Side-chain replacements in a minibinder for a DNA alkylation repair protein

The surface this binder covers is a mostly helical patch of a DNA alkylation repair protein from Bacillota, where nonpolar side chains mix with charged ones beside a short loop. The binder is a helical protein of 94 residues.

Target sequence: MTCNEIISQLQAMSSEKHKANVIKLGIPEENSIGVSTTEIRALAKKIEKSQDLAYELWQSGYHEARLLAVLLFDKKKTTLEEVDTLMSDVVSWDLCDHLCKNLIVKMKDFDQLITLWITSQHTYKNGALLR

Starting binder sequence: MGEPEVALLRVILNDPELLEEQMKQAEPYVNEEARRKGEEAGERFIKAKTPEENQKIVEEFQKAVGVEDFLFLFMNQIFAFGKVMKKEFERAAQ

The two are predicted to dock like this:
């Protein structure tokens, strides 16, 4: 499936209830489709993991496409740099938790990566808070 | 914002196997202040209802234990809060 086909499927799954829930998380309406986490996980099972497809979905800016993208990254192919880039785009706690739970903690050599990643985040991205 | 670190802490604390492994790696770096103050802070962290409350507890814990290095702070949190969470896992299993 292409990125555009997947987004079209997500839009066809939209419900007013779930869209209102996404907006309550602080996501702009134009980035809110309204698809439950259960439906997103079900769709992810039908899609082969792909770094390129996951990034395309992430770049769409739709909240639900980003939740799906996290499930499509291959844990063995995902690097600290890629996770760092993804996290810099995250603007909601639910997506932050989702990214950590479903990808970051499952990555190869997680304990080594977490050490490097946390040092990089606080020294590089959060330096203003320390200065 | 320390949102990624707080999210990682929450995820690790709620996964018994991951927590056990991460606590073993963190233990050599835990200072005496974290060992003394970790139970109270950990109970507050686990009971907190919002991520913002989690963040506030982490900031207060950092000040209390005097760790300025965020890696060492994270390791101290894993071990100290992890001890509280392990008791909860054991209680729930009975």
């Amino acid at each position: 499936m292409t990125c555009n086909e997947i987004i079209s499927q997500l839009q066809a799954m939209s419900s007013e209830k779930h869209k209102a829930n996404v907006i309550k998380l602080g996501i702009p309406e134009e980035n809110s489709i309204g698809v439950s986490t259960t439906e997103i996980r079900a769709l992810a099972k039908k899609i082969e993991k792909s770094q390129d497809l996951a990034y395309e979905l992430w770049q769409s800016g739709y909240h639900e496409a980003r939740l799906l993208a996290v499930l499509l990254f291959d844990k063995k192919k995902t690097t600290l740099e890629e996770v760092d880039t993804l996290m810099s785009d995250v603007v909601s706690w639910d997506l932050c938790d989702h990214l950590c739970k479903n990808l970051i903690v499952k990555m190869k050599d997680f304990d080594q990566l977490i050490t490097l990643w946390i040092t990089s985040q606080h020294t590089y991205k959060n330096g203003a808070l320390l200065r | 914002m320390g949102e990624p670190e707080v999210a990682l802490l929450r995820v690790i604390l709620n996964d018994p196997e991951l927590l056990e492994e991460q606590m073993k790696q963190a233990e050599p770096y835990v200072n005496e202040e974290a060992r003394r103050k970790g139970e109270e802070a950990g109970e507050r962290f686990i009971k907190a209802k919002t991520p913002e409350e989690n963040q506030k507890i982490v900031e207060e814990f950092q000040k209390a234990v005097g760790v300025e290095d965020f890696l060492f702070l994270f390791m101290n949190q894993i071990f100290a809060f992890g001890k509280v969470m392990k008791k909860e896992f054991e209680r729930a299993a009975q």

At the start, binder helix 1 lies across target W93, D97, C100 and W117, while helix 2 meets target V105, F110 and D111. Helices 4 and 5 reach target W93 and I114, respectively. All structures and binding effects here are model predictions, and experiments might show otherwise.

Each mutant is compared with the template, the best design so far. Residues belong to the binder unless marked as the target's.

Mutant 1. Problem: Make a call on L18F: keep, cut or indifferent? Solution: Cut; predicted binding worsens sharply. L18, in helix 2, rests against target V105, but with phenylalanine the binder cannot be placed reliably. The rigid ring may be too bulky for this spot.

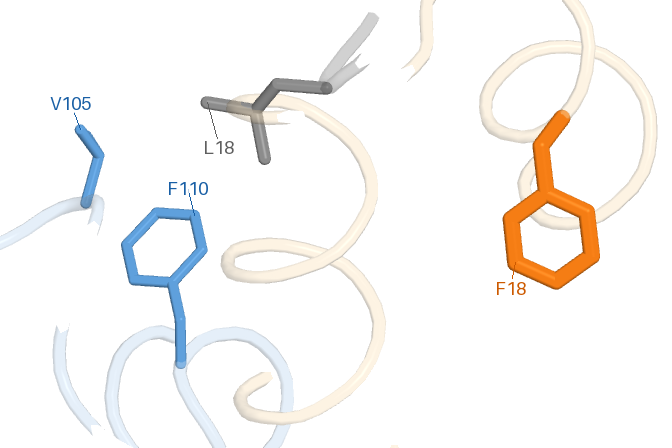
L18F is overlaid on the template's pose, with the old side chain gray, the new one orange, and target V105 and F110 blue. Here and below, any dashes link polar atoms that lie close in one sampled model; only those that persist from model to model count as bonds in the text.

Mutant 2. Problem: Is binding preserved in the L8V mutant? Solution: No, it is predicted to fall greatly. L8, in helix 1, nestles among target C100, I104 and W117, and the mutant has no dependable bound model. Valine is probably too short to fill that space, and it also favors helices less.

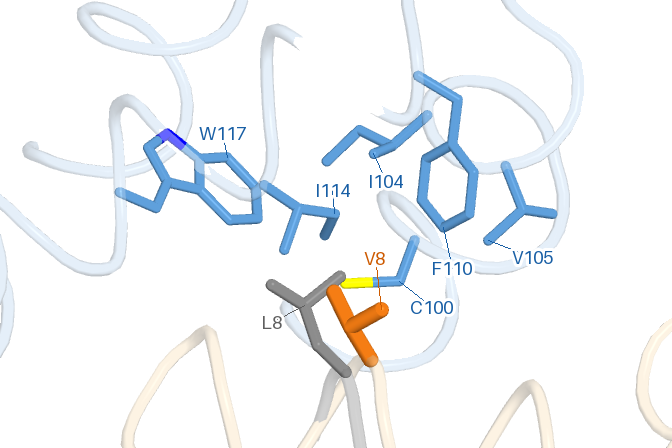
L8V is shown among target C100, I104, F110 and W117.

Mutant 3. Problem: Could M1Q with L8V boost affinity? Solution: No, the pair is expected to reduce it. M1, in a loop, has no lasting target contact, while L8V again shortens an interface side chain. The drop is milder than with L8V alone, but the binder's placement is too uncertain to show why.

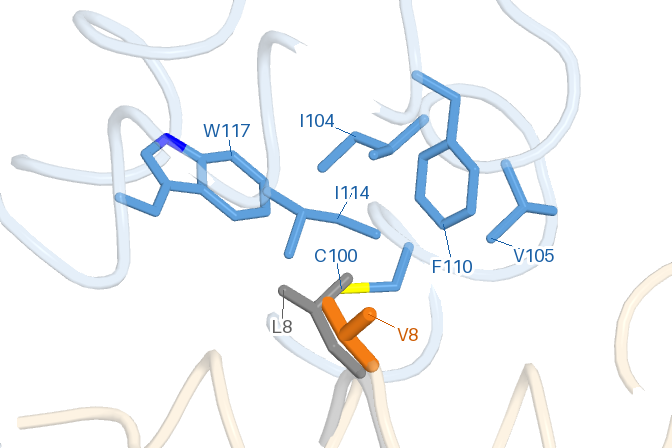
This mutant's L8V appears beside target C100, I104 and W117.

Mutant 4. Problem: Is F70L one to keep, to cut or to shrug at? Solution: Shrug; computed binding is about flat, and the template stays. F70, in helix 5, has no consistent partner on the target, whereas leucine reaches target L129. Meanwhile L8 gains contact with target F110 and Q22 loses it, with little apparent net effect.

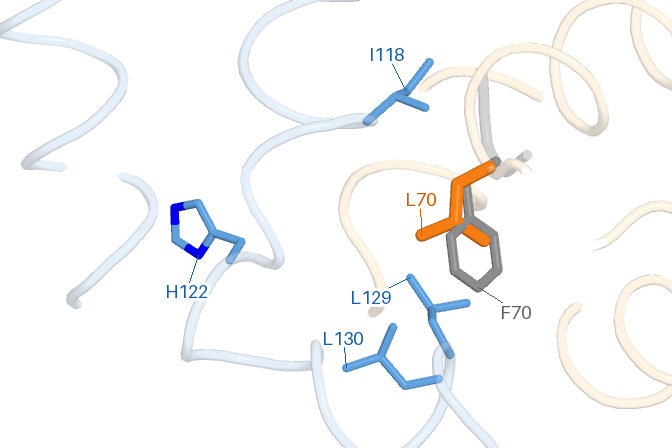
F70L is drawn with target I118, H122, L129 and L130.

Mutant 5. Problem: Does binding survive A7R with L71K? Solution: It is predicted to suffer badly. A7, in helix 1, fits against target C96, D97 and C100, while L71, in helix 5, only grazes target I118. No convincing complex emerges. Crowding by arginine is plausible, but this pair cannot separate the two effects.

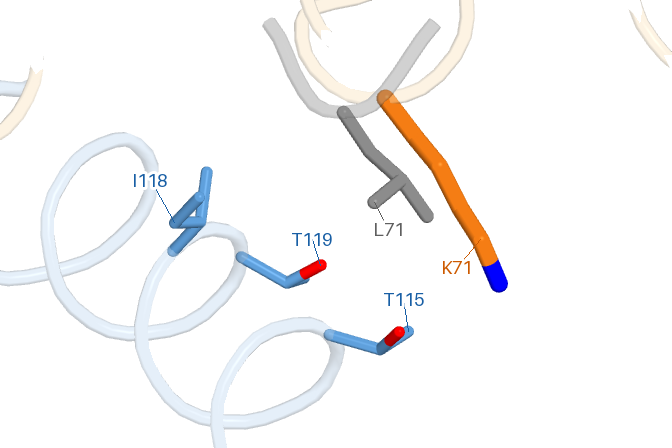
L71K is overlaid on the template's pose near target T115, I118 and T119.

Mutant 6. Problem: Could E3M with F70G strengthen binding? Solution: Yes, a large gain is predicted, and both enter the template. In helix 1, E3 touches only target W93, whereas methionine spreads over target V91, S92, W93 and C96. Position 70 makes no steady contact before or after, and L8 trades target I104 for F110. A flexible, nonpolar chain plausibly suits this patch better than a carboxylate, although neither replacement is tested alone.

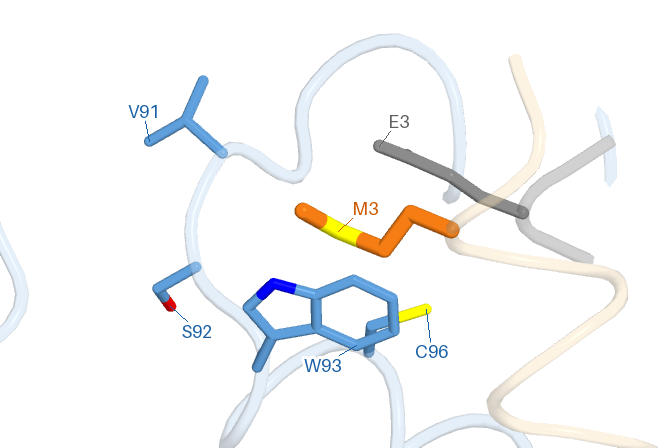
E3M is shown with target V91, S92, W93 and C96.

Mutant 7. Problem: What is your call on V11E: keep, cut or indifferent? Solution: Cut; modelled binding is far weaker. V11, in helix 1, sits against target C100, K101 and V105, and the mutant finds no trustworthy placement. Burying a carboxylate probably costs more than pairing with target K101 could repay.

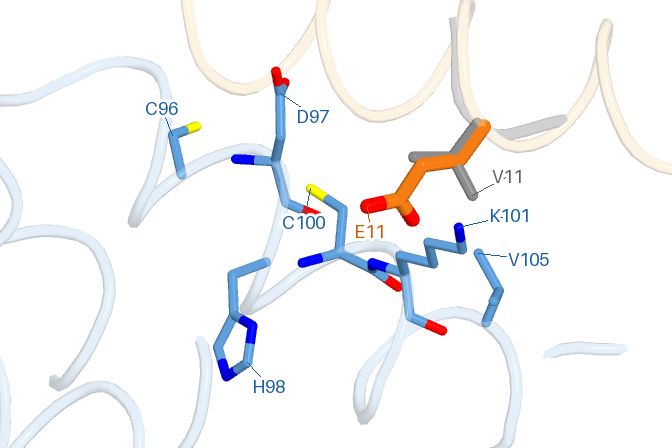
V11E is overlaid on the template's pose beside target C100, K101 and V105.

Mutant 8. Problem: Is binding retained with L8Y and P51I? Solution: No, predicted binding drops steeply. In the template, L8 contacts target C100 and F110, and P51, in helix 4, leans on target W93. The mutant's bound arrangement is uncertain. Tyrosine may be too large or polar at position 8, but losing the proline could matter too.

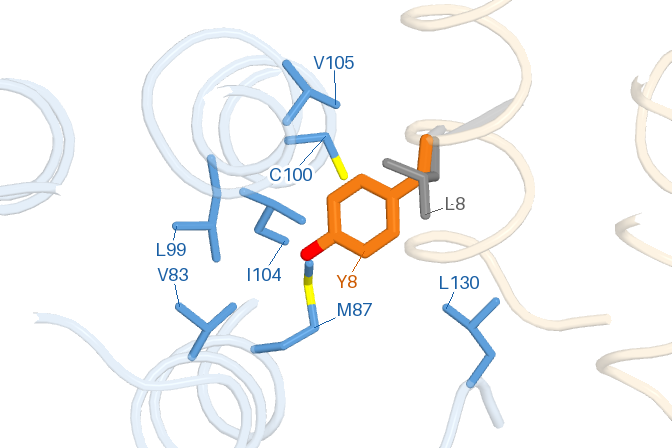
L8Y is overlaid on the template's pose among target M87, C100 and I104.

Mutant 9. Problem: Could A7R alone raise affinity? Solution: No, it is expected to lower affinity greatly. A7 lies close against target C96 and D97, and arginine again leaves the complex ill defined, now without L71K. Despite the acidic target D97 nearby, there seems to be room only for a small side chain.

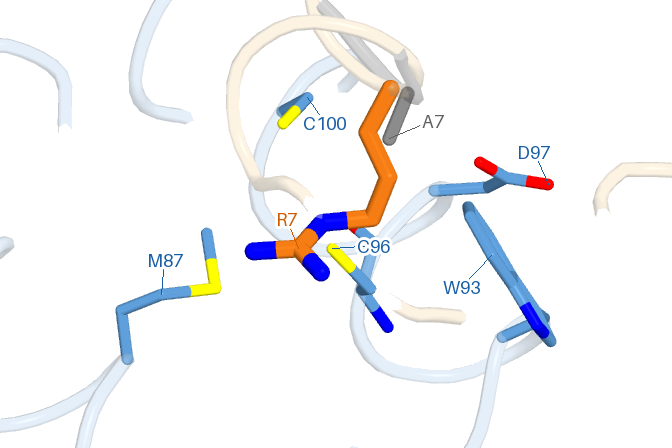
A7R is overlaid on the template's pose by target C96, D97 and C100.

Mutant 10. Problem: Keep, cut or indifferent for E5Q with L8V? Solution: Cut; computed binding is much worse. E5, in helix 1, merely brushes target L130 and R131, while L8 presses on target C100 and F110. The new contacts cannot be read reliably, but the earlier result for L8V alone makes valine the likelier cause.

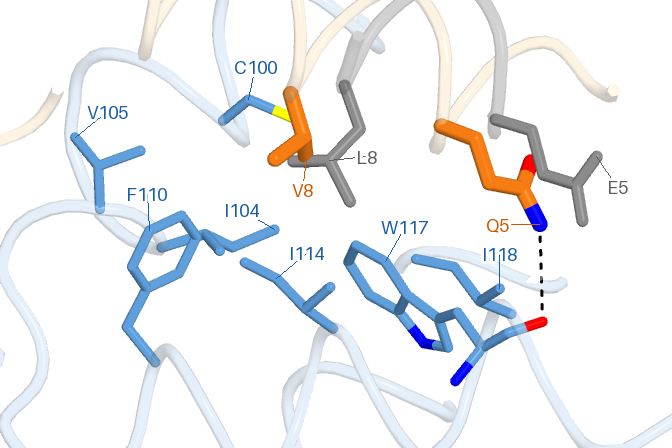
L8V and E5Q appear with target C100, F110, W117 and I118.

Mutant 11. Problem: Is binding preserved with Q25K and E68D? Solution: Preserved and improved, by prediction, so both join the template. Q25, in helix 2, hydrogen-bonds to the backbone of target D111; lysine instead lies against that aspartate and forms a salt bridge with it. Loop position 68 has no stable target contact in either form. The charge pairing is the likelier explanation, though it is not isolated.

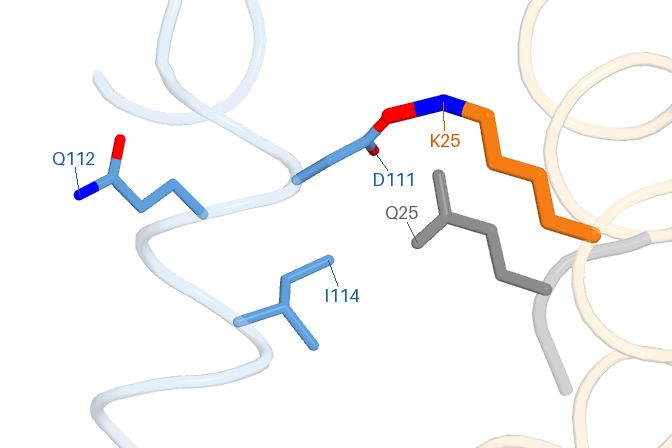
Q25K is drawn beside target D111, Q112 and I114.

Mutant 12. Problem: Could M3K with R10E tighten binding? Solution: No, a large loss is predicted. M3 covers target S92, W93 and C96, but lysine only skims the last two. R10, in helix 1, forms a salt bridge with target D97, whereas glutamate puts like charges together. The binder shifts, and A7 loses target C96 and D97. Repulsion and poorer packing may both contribute.

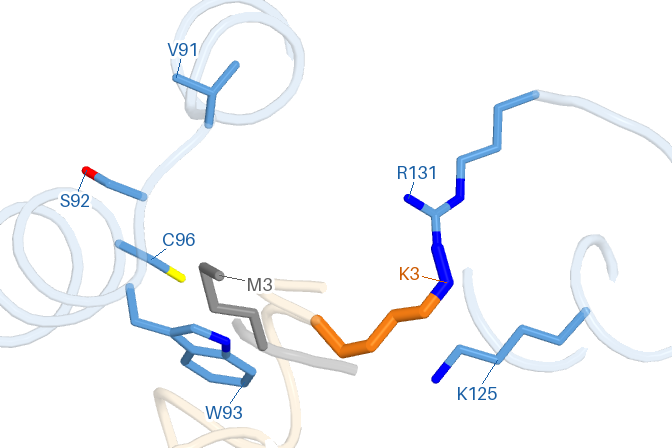
M3K is shown with target V91, S92, W93 and C96.

Mutant 13. Problem: Would you keep P51W with F74Y, cut it, or call it even? Solution: Cut it; modelled binding worsens greatly. Tryptophan at 51 still meets target W93. F74, in helix 5, spans target I114 and I118, while tyrosine holds only the first. The added hydroxyl may suit that nonpolar surface poorly, or the bulk at 51 may be unwelcome.

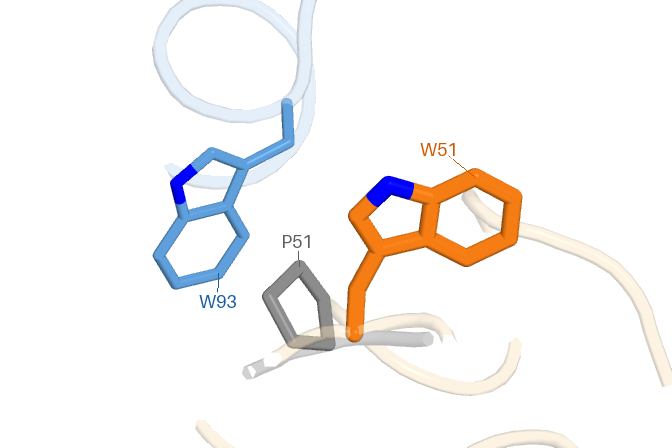
P51W appears beside target W93, with the template overlaid on the mutant's pose.

Mutant 14. Problem: Does binding hold up in the F61Y mutant? Solution: Yes, it is predicted to improve, and F61Y is carried forward. Neither ring at this helix 4 position makes steady contact with the target, though E5 now settles against target I118. The effect may be indirect; the contacts do not clearly explain it.

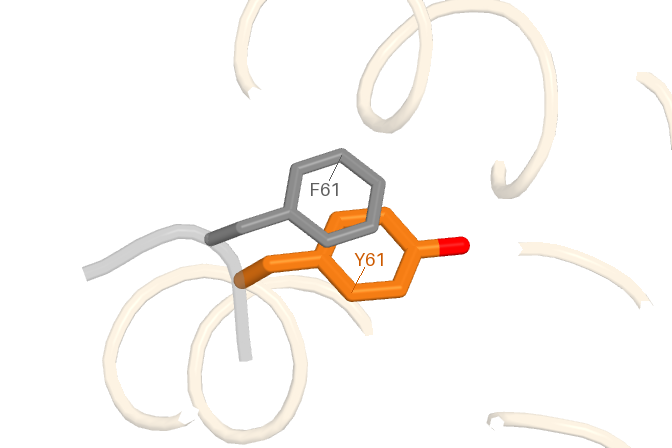
F61Y is shown with no target residue near enough to draw.

Mutant 15. Problem: Could R10A with F74L boost affinity? Solution: No, expected affinity falls sharply. Alanine gives up the salt bridge to target D97, and leucine keeps target I118 but loses target I114. L8 also parts from target W117. Either replacement, or both, could account for the loss.

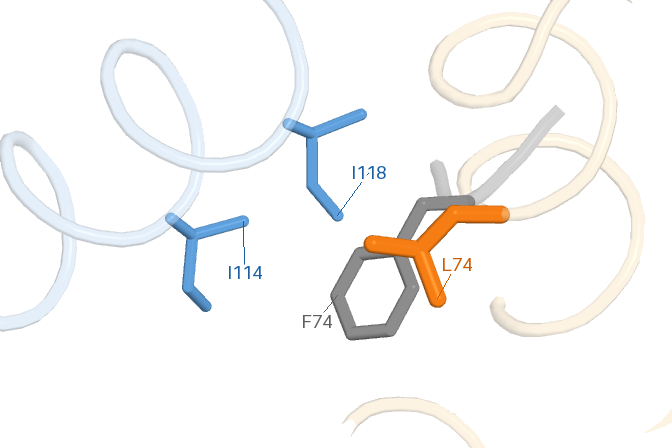
F74L is drawn with target I114 and I118.

Mutant 16. Problem: Make a call on R10H with E52D: keep, cut or indifferent? Solution: Cut; predicted binding worsens. Histidine, shorter and mostly neutral, scarcely reaches target D97, and A7 loses that residue too. In helix 4, D52 turns a glancing contact with target W93 into a hydrogen bond, and elsewhere L18 gains target F110. These additions apparently do not make up for the salt bridge.

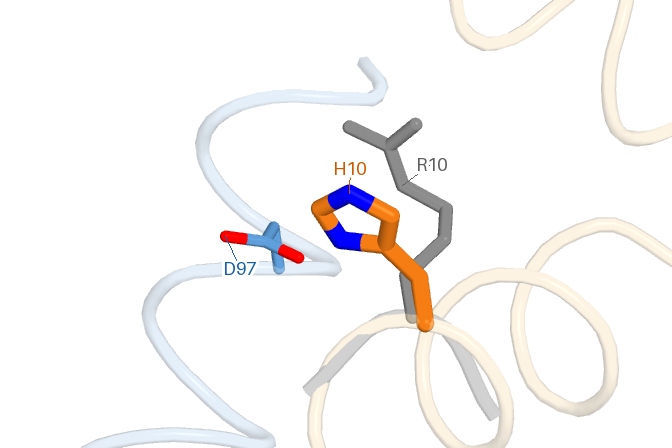
R10H appears beside target D97.

Mutant 17. Problem: Is binding maintained with E5T and P51Y? Solution: No, computed binding is greatly reduced. E5 rests on target I118, which threonine hardly reaches, while tyrosine at 51 keeps proline's contact with target W93. Proline may offer a compact shape or backbone restraint that larger residues lack, but it is never replaced alone.

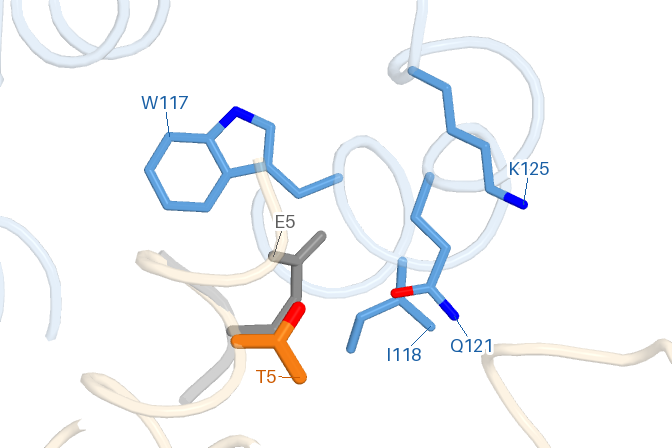
E5T is shown near target W117, I118 and Q121.

Mutant 18. Problem: Could G2I with R44K strengthen binding? Solution: No, predicted binding stays about level, and the template stands. Unlike glycine, isoleucine at loop position 2 covers target V91, S92, W93 and C96, but M3 loses the last three. V11 gains target C100 and E52 gains target W93, while position 44, in helix 3, remains without a steady partner. One nonpolar side chain seems simply to stand in for another.

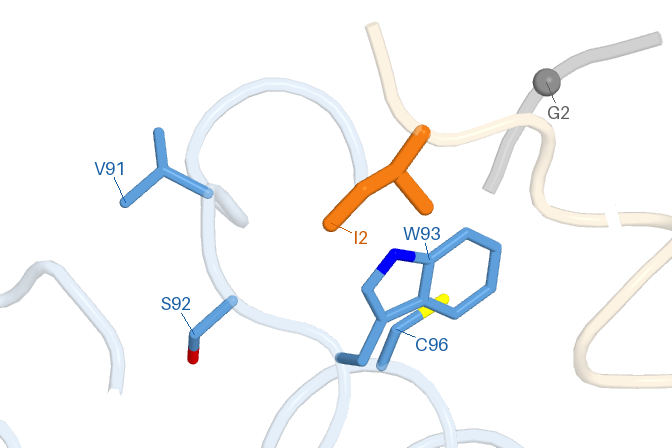
G2I appears with target V91, S92, W93 and C96, with the template overlaid on the mutant's pose.

Mutant 19. Problem: Keep, cut or indifferent for E5R with L18I? Solution: Cut; modelled binding weakens. Arginine retains contact with target I118, adds target Q121, and hydrogen-bonds to both, using the backbone of the former. Isoleucine, like leucine, meets target V105, and V11 gains target C100. The richer contacts do not explain the decline, although isoleucine's branching near the backbone may suit helix 2 less well.

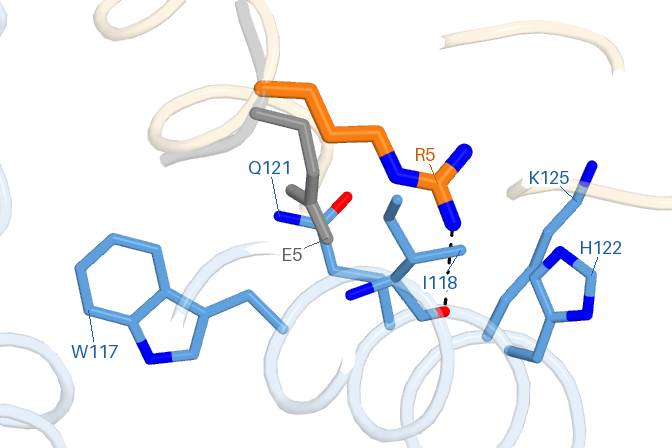
E5R is drawn with target W117, I118, Q121 and H122.

The best design overall is mutant 14, which carries E3M, Q25K, F61Y, E68D and F70G. Its interface is modelled with confidence, and it is predicted to bind far better than the start.

Final binder sequence: MGMPEVALLRVILNDPELLEEQMKKAEPYVNEEARRKGEEAGERFIKAKTPEENQKIVEEYQKAVGVDDGLFLFMNQIFAFGKVMKKEFERAAQ

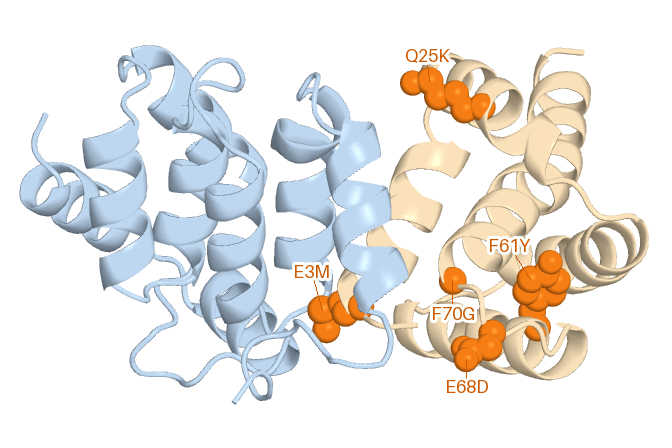
The final complex shows the target in pale blue and the binder in pale orange, with side chains that differ from the start as orange spheres.

What does this target want from a binder? The predictions favor a closely fitted helix 1: small A7 against target C96 and D97, leucine at 8 among target C100, F110 and W117, and nonpolar V11 against target K101 and V105. They also favor leucine at 18, beside target V105, and tyrosine at 61, for unclear reasons.

On the less direct evidence of paired replacements, they favor a nonpolar side chain such as M3 over target W93 and C96, with positive charges at 10 and 25 facing target D97 and D111. P51 on target W93 and F74 across target I114 and I118 also appear worth retaining.

The predictions discourage bulk at 7 or 18, a shorter side chain at 8, negative charge at 11, and probably any loss of the salt bridge at 10. Extra contacts alone do not assure better predicted binding, especially when a new side chain only takes over its neighbor's patch.